Mutating a minibinder against a homocysteine methyltransferase

The target is 5-methyltetrahydropteroyltriglutamate--homocysteine methyltransferase from Acetobacteraceae, possibly one domain of it: MPELTDQTFFHLCCNPVRDAFVDAWQRGIATVPVLLGPVSFLAACDRTDGTDPVLLLLKLLPVYIEILHELATAGCFWVQITEPVTTAGPMSKERQTAMELAWRSMAEVASGHALSLVFVGGGGGFWRNLPHVMSLPMNGLHIDMVRGGAELPSVLSNLNQRCDFLLGVVDGLNRIPTDVYSALRWIDKIRSECPRRRVIITPSTTMRFTNKDGRQLPPEVHNTLSDLAKVQRAYVAATFVH

The starting minibinder has 63 residues: MTLKEARPKLSTDDFIPYGYKNGDGKYEVFVLGGSPEVDIFTPAIFFTEQQAVDFFIDAAETL

The binder's third strand pairs with the target backbone around Ile201 and Met207. Its second helix lies against target His222 and Leu225, while its first helix and strand face target Ala20 to Thr31. All structures and binding outcomes here are computed, not measured. Each step mutates the parent sequence, meaning the best design so far.

Problem 1. If we introduce Tyr18Trp and Val38Gln, should we expect the binder to improve?

Solution. No, expect a large decline. In the parent sequence, Tyr18 touches target Ala30, and loop residue Val38 rests against target Val199, Ile201 and Gln232. Either larger replacement may fit poorly, but the variant cannot be reliably placed on the target.

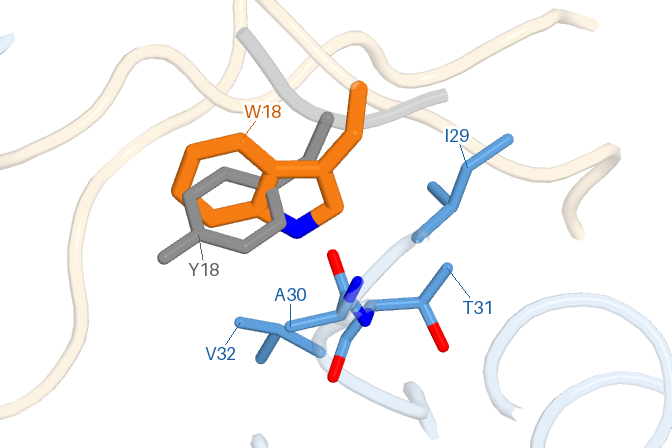
Tyr18Trp laid onto the parent pose, with the old side chain gray, the new one orange and target Ile29 to Val32 blue. The close-ups each come from a single predicted structure, whose polar contacts are dashed; the text follows the consensus of the predictions, so the two can differ.

Problem 2. Suppose someone swaps in Tyr20His and Gly34Ala. Is that an upgrade for binding?

Solution. Yes, a large predicted upgrade, and both mutations carry forward. Position 20, on the first strand, loses its contacts with target Ala20 and Thr31. Ala34, like the glycine, only grazes target Gln232, but its loop neighbors Gly33 and Ser35 gain hydrogen bonds to that residue. Alanine may steady the loop, though neither mutation is tested alone.

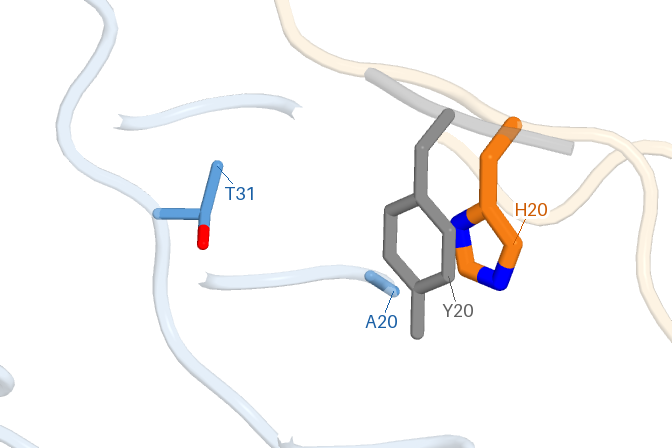
Tyr20His beside target Ala20 and Thr31.

Problem 3. Do Arg7Gln and Phe47Glu reduce affinity for the target?

Solution. No, predicted affinity increases, and this becomes the parent sequence. In the first helix, Gln7 removes a positive charge near target Arg27, plausibly easing repulsion. Loop residue Glu47 keeps the phenylalanine's contact with target Thr210 but not those with Phe209 and Lys212. Either mutation could account for the gain.

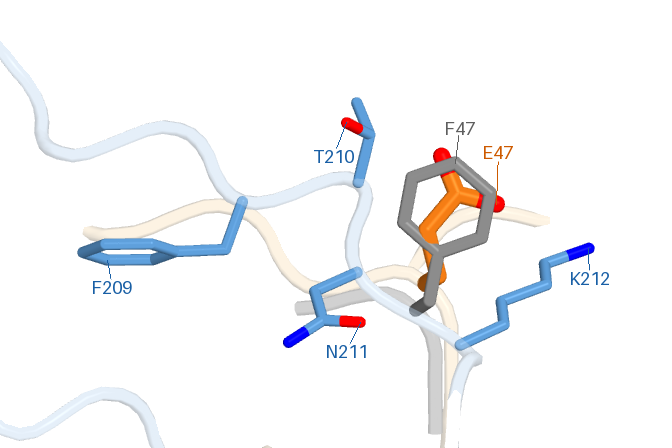
Phe47Glu with target Phe209 to Lys212.

Problem 4. Should we expect Lys4Trp, Pro17Ala and Val38Ile to improve the binder?

Solution. No, expect a steep decline. No trustworthy complex emerges. Lys4 and Pro17 hardly reach the target in the parent sequence, whereas Val38 nestles among target Ile187, Ile201 and Tyr235. Crowding there is one possible cause, and altered folding without the proline is another.

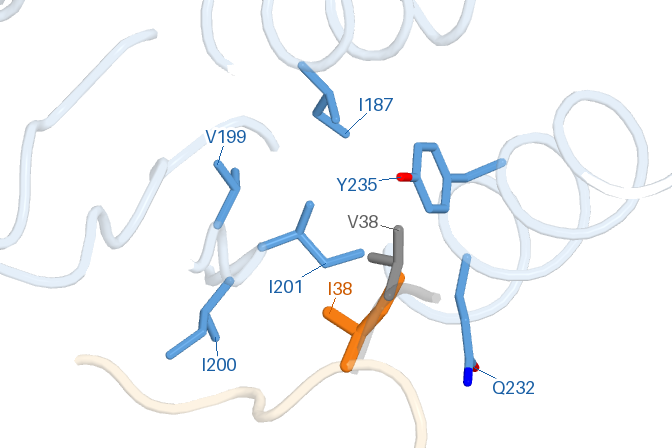
Val38Ile among target Ile187, Ile201, Gln232 and Tyr235.

Problem 5. Would swapping in Gln7Val, Glu37Gln and Phe41Asn upgrade binding?

Solution. No, it is a large predicted downgrade, with the binding position left uncertain. Gln7 makes little contact in the parent sequence, but Glu37 forms a salt bridge with target Arg191, and Phe41 lies against target Val32 and Thr202. Losing the charge and the ring together may cost too much.

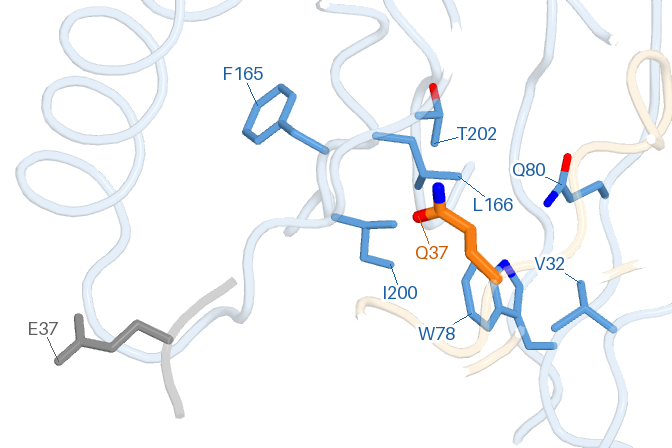
Glu37Gln laid onto the parent pose, with target residues including Val32, Trp78, Gln80 and Ile200.

Problem 6. Do Tyr18Phe and Pro43Ile lower the binder's affinity?

Solution. Yes, predicted affinity falls sharply. Lacking the hydroxyl, Phe18 loses a hydrogen bond to the backbone of target Ala20 and touches only Thr31. On the third strand, Ile43 keeps the backbone pairing with target Met207 but loses proline's contact with Pro203. Either loss could matter.

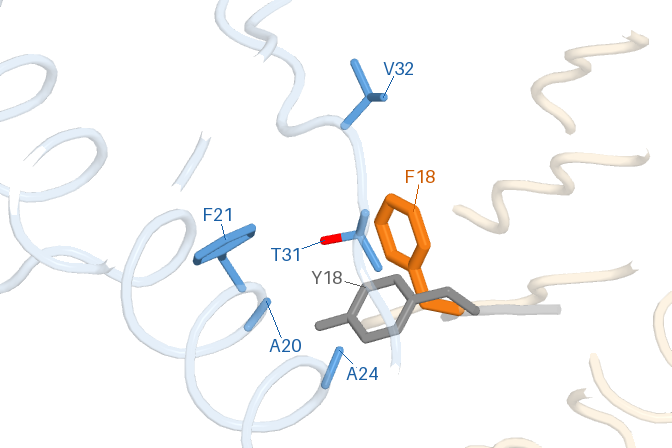
Tyr18Phe near target Ala20, Ala24 and Thr31.

Problem 7. If we introduce Ile40Leu, Ile45Tyr and Phe46Arg, should the binder improve?

Solution. No, expect a large decline. The variant has no dependable pose. In the parent's third strand, Ile40 meets target Ile201 and Leu228, Ile45 meets target Thr206 and Arg208, and Phe46 meets target Phe209, Leu217 and Val221. Arginine seems ill suited to that last, oily patch, though the other mutations may contribute.

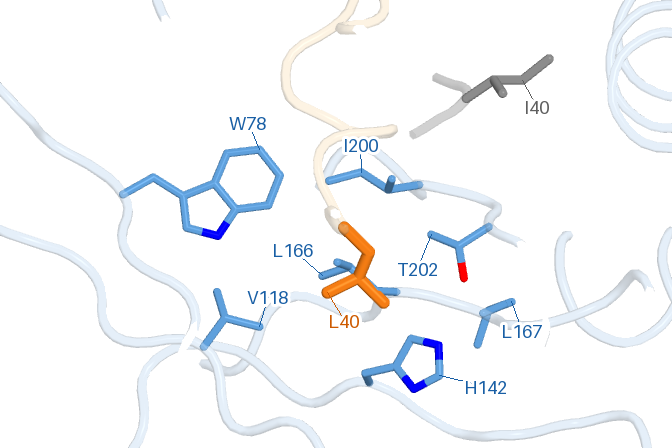
Ile40Leu laid onto the parent pose, with target residues including Trp78, Ile200 and Thr202.

Problem 8. Suppose someone swaps in Ile40His and Leu63Glu. Is that an upgrade?

Solution. No, a severe downgrade is predicted, and the binder finds no clear placement. Ile40 normally sits against target Ile201, Leu228 and Gln232, and the terminal Leu63 against target Leu225 and Ala229. Polar replacements probably suit these mostly hydrophobic surfaces poorly.

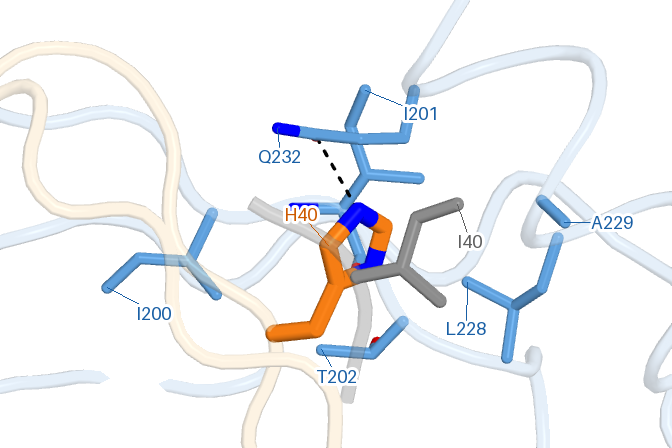
Ile40His among target Ile201, Leu228 and Gln232.

Problem 9. Does Glu37Asp reduce affinity?

Solution. No, predicted affinity seems steady, and the parent sequence stays. The shorter acid loses the salt bridge with target Arg191 but keeps its backbone hydrogen bond to that residue and its contact with Tyr235. The salt bridge therefore appears dispensable.

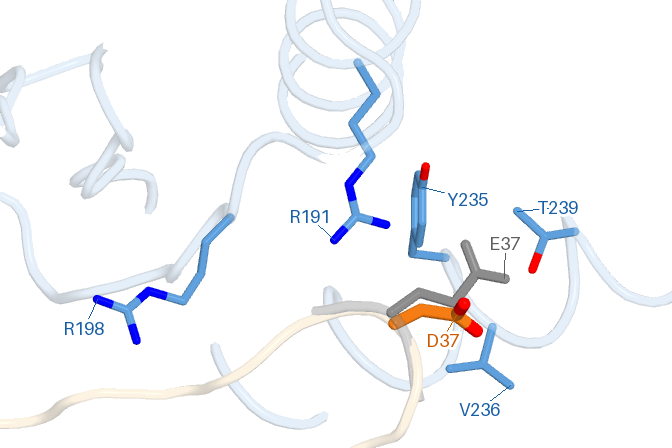
Glu37Asp beside target Arg191 and Tyr235.

Problem 10. Should we expect improvement from Ile45Leu, Phe46Asp and Asp58Leu?

Solution. No, expect a major decline. With no reliable complex, only the old contacts offer clues. Asp58 hydrogen-bonds to target His222, which a leucine side chain cannot do, and Ile45 pairs with target Met207 and Phe209. As in step 7, a charge replaces Phe46 at a hydrophobic patch, a plausible but unproven cause.

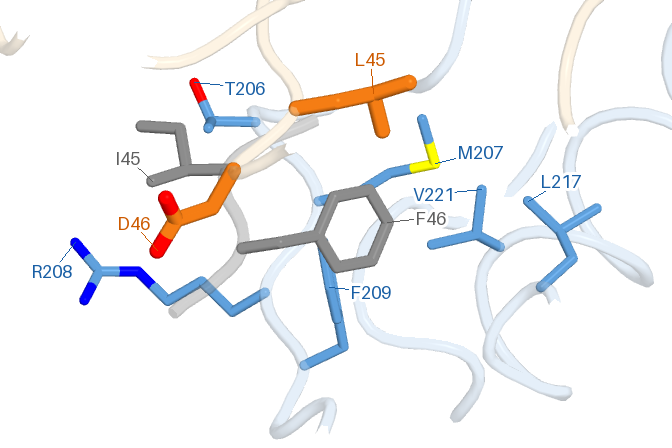
Ile45Leu and Phe46Asp with target Thr206 to Phe209, Leu217 and Val221.

Problem 11. Would Asp58Phe and Leu63Phe be an upgrade for binding?

Solution. No, the prediction is more of a wash, and neither is kept. In the second helix, Phe58 loses the hydrogen bond but still touches target His222 and Leu225. Phe63 covers target Leu225 and Ala229 as leucine does. This end of the binder seems to accommodate rings without benefiting.

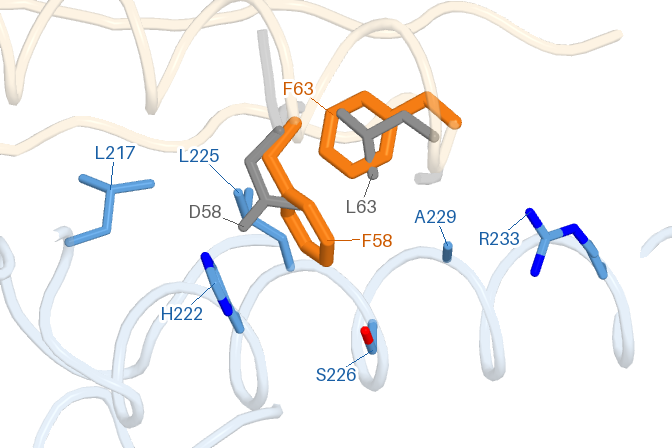
Asp58Phe and Leu63Phe along target His222, Leu225 and Ala229.

Problem 12. Does Tyr18Asn weaken binding?

Solution. No, predicted affinity rises, and Asn18 joins the parent sequence. It gives up tyrosine's contact with target Ala24, keeps the hydrogen bond to the Ala20 backbone and adds one to Thr31. A compact polar group seems to fit better than a ring. The gain comes even though binder Asp39 loses its bonds to target Arg198 and Val199.

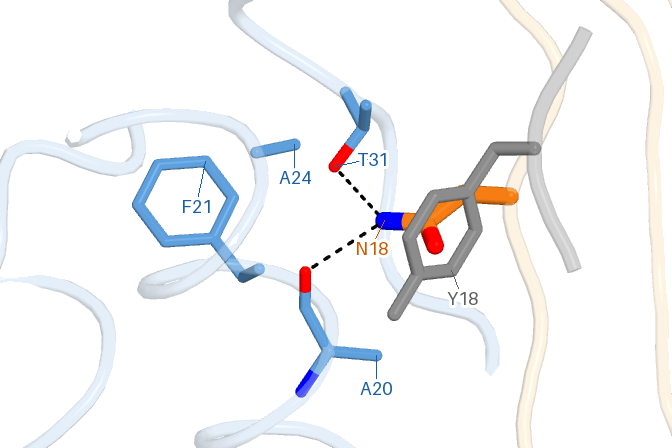
Tyr18Asn near target Ala20, Ala24 and Thr31.

Problem 13. If we introduce Pro8Glu and Thr42Val, should we expect a better binder?

Solution. No, expect no meaningful change, so neither carries forward. In the first helix, Glu8 loses proline's contact with target Arg27. Val42 touches target Pro203 and Leu225 just as the similarly shaped threonine does, suggesting that the hydroxyl matters little.

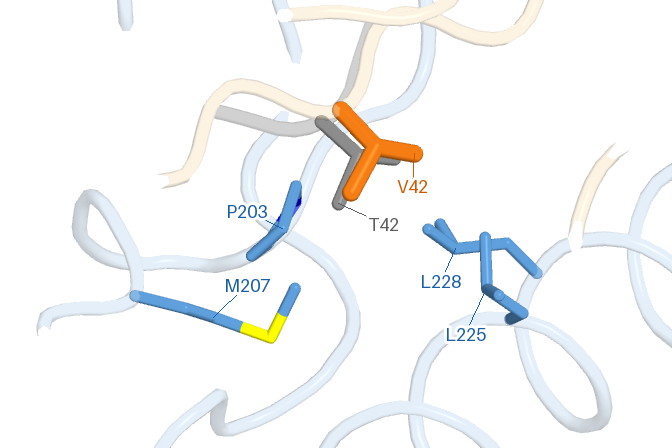
Thr42Val with target Pro203, Met207, Leu225 and Leu228.

Problem 14. Suppose someone swaps in Pro8Glu, His20Tyr and Thr42Val. Is that an upgrade?

Solution. No, it is predicted to be about even, and the parent sequence stands. Glu8 touches target Arg27, and Val42 keeps threonine's partners. His20 now lies against target Pro16 and Val17, whereas Tyr20 meets Val17 and Ala20. Comparison with step 13 suggests that either ring serves, which indirectly points to Ala34 for the gain in step 2.

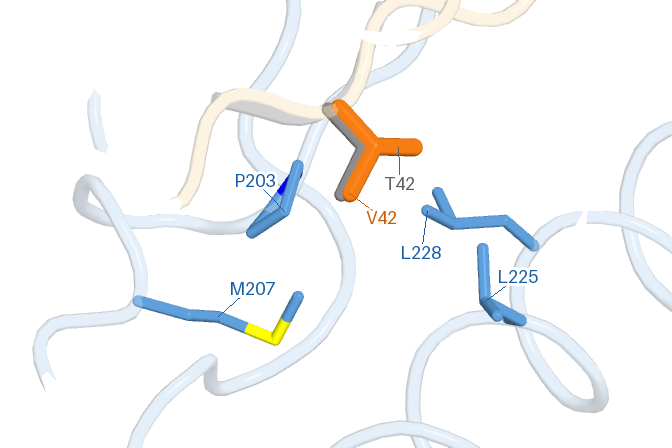
Thr42Val in this variant, beside target Pro203 and Leu225.

Problem 15. Do Pro43Trp and Phe46Gly reduce affinity?

Solution. Yes, predicted affinity drops greatly, and no convincing pose remains. Tryptophan may be too bulky where Pro43 meets target Pro203 and Thr206. Glycine removes the ring that covers target Phe209, Leu217 and Val221, and may also loosen the strand. These effects cannot be separated here.

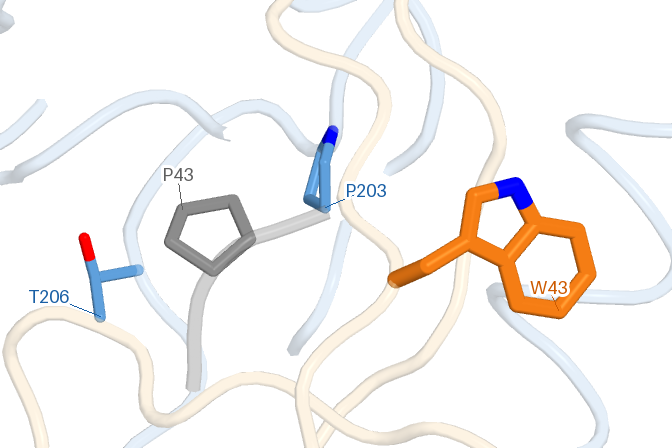
Pro43Trp laid onto the parent pose, beside target Pro203 and Thr206.

Problem 16. Should we expect Pro8Glu, His20Tyr and Phe30Thr to improve the binder?

Solution. Yes, improvement is expected, and all three enter the parent sequence. Glu8 adds a salt bridge to the contact that proline makes with target Arg27, and Tyr20 keeps histidine's contacts with target Pro16 and Val17. On the second strand, Phe30 presses against target Thr31 and Val32, while Thr30 only brushes Val32 and Val34. Step 14 hints that Thr30 matters, but that variant also differs at position 42, and threonine's own contacts do not explain the gain.

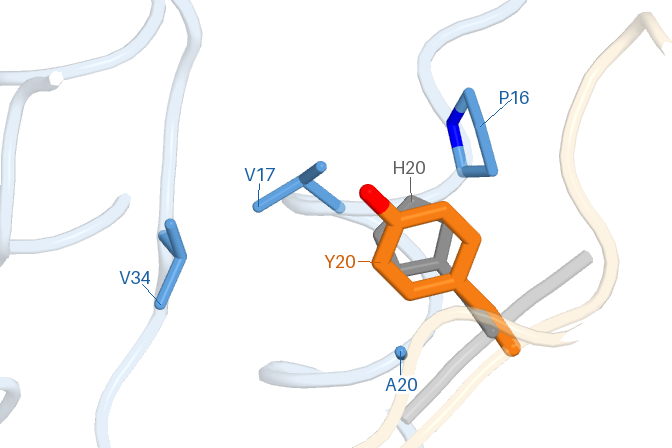
His20Tyr with target Pro16, Val17, Ala20 and Val34.

Problem 17. Would swapping in Ala44Gly upgrade binding?

Solution. No, it is a predicted wash, and Ala44 stays. Its methyl group rests on target Met207, which glycine scarcely reaches. That small third-strand contact apparently contributes little.

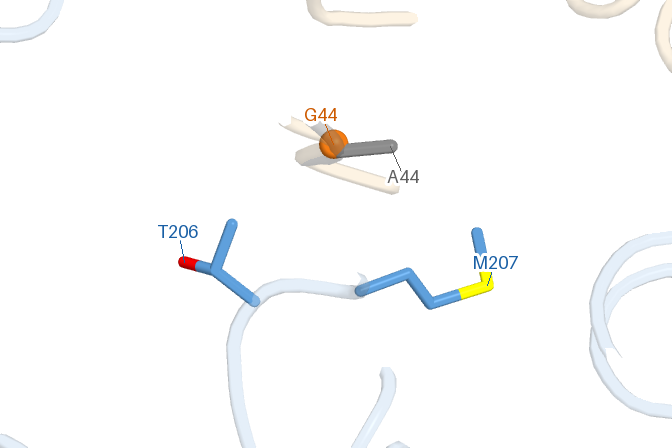
Ala44Gly beside target Thr206 and Met207.

Problem 18. Does Lys4Gln reduce the binder's affinity?

Solution. No, modelled affinity holds steady, and Lys4 is retained. Glutamine trades a salt bridge with target Asp23 for a hydrogen bond, while removing a positive charge near target Arg27. The lost attraction and the relieved repulsion may cancel.

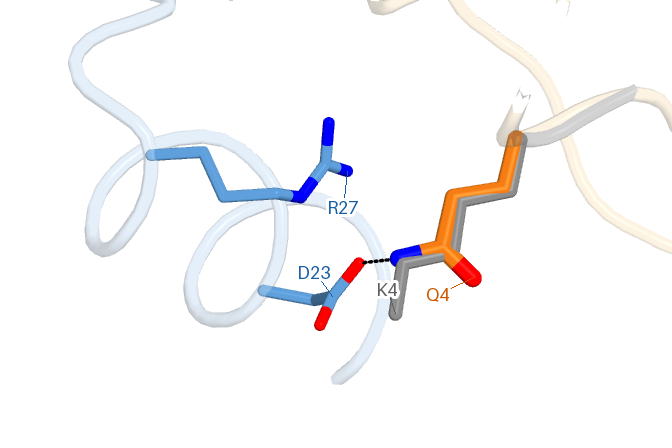
Lys4Gln near target Asp23 and Arg27.

The best design comes from step 16 and is predicted to bind far better than the start, with a confidently modelled interface. It carries Arg7Gln, Pro8Glu, Tyr18Asn, Phe30Thr, Gly34Ala and Phe47Glu: MTLKEAQEKLSTDDFIPNGYKNGDGKYEVTVLGASPEVDIFTPAIFETEQQAVDFFIDAAETL

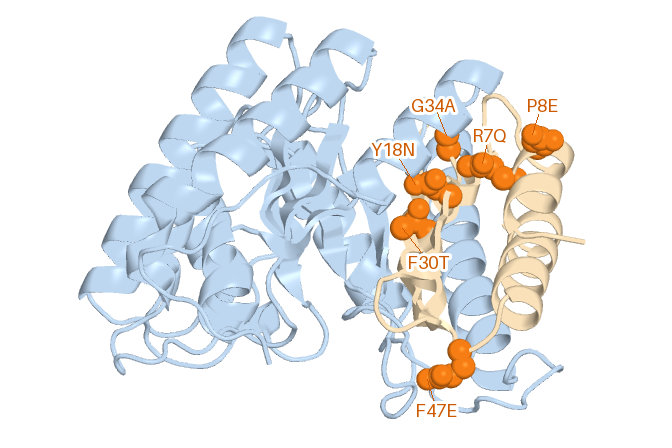
The whole final complex, with the target pale blue, the binder pale orange and side chains that differ from the start as orange spheres.

The predictions favor a binder strand that pairs with the backbone of target Ile201, Met207 and Phe209, supported by hydrophobic side chains at binder Val38, Ile40, Phe41, Pro43, Ile45 and Phe46. Every variant that alters one of these fares far worse, although always with other mutations present. Charge at position 46, polarity at 40 or 41, and extra bulk at 38 or 43 look best avoided. The second helix adds packing against target Leu225 through binder Phe55, Ala59 and Thr62.

Around this core, the predictions most clearly favor a small polar asparagine at binder position 18. In combination with other mutations, they also favor alanine at 34, threonine at 30, glutamate at 47, and neutral or acidic residues at 7 and 8, facing target Arg27. The conservative changes tried at binder positions 37, 42 and 44 in otherwise similar designs leave predicted binding about the same.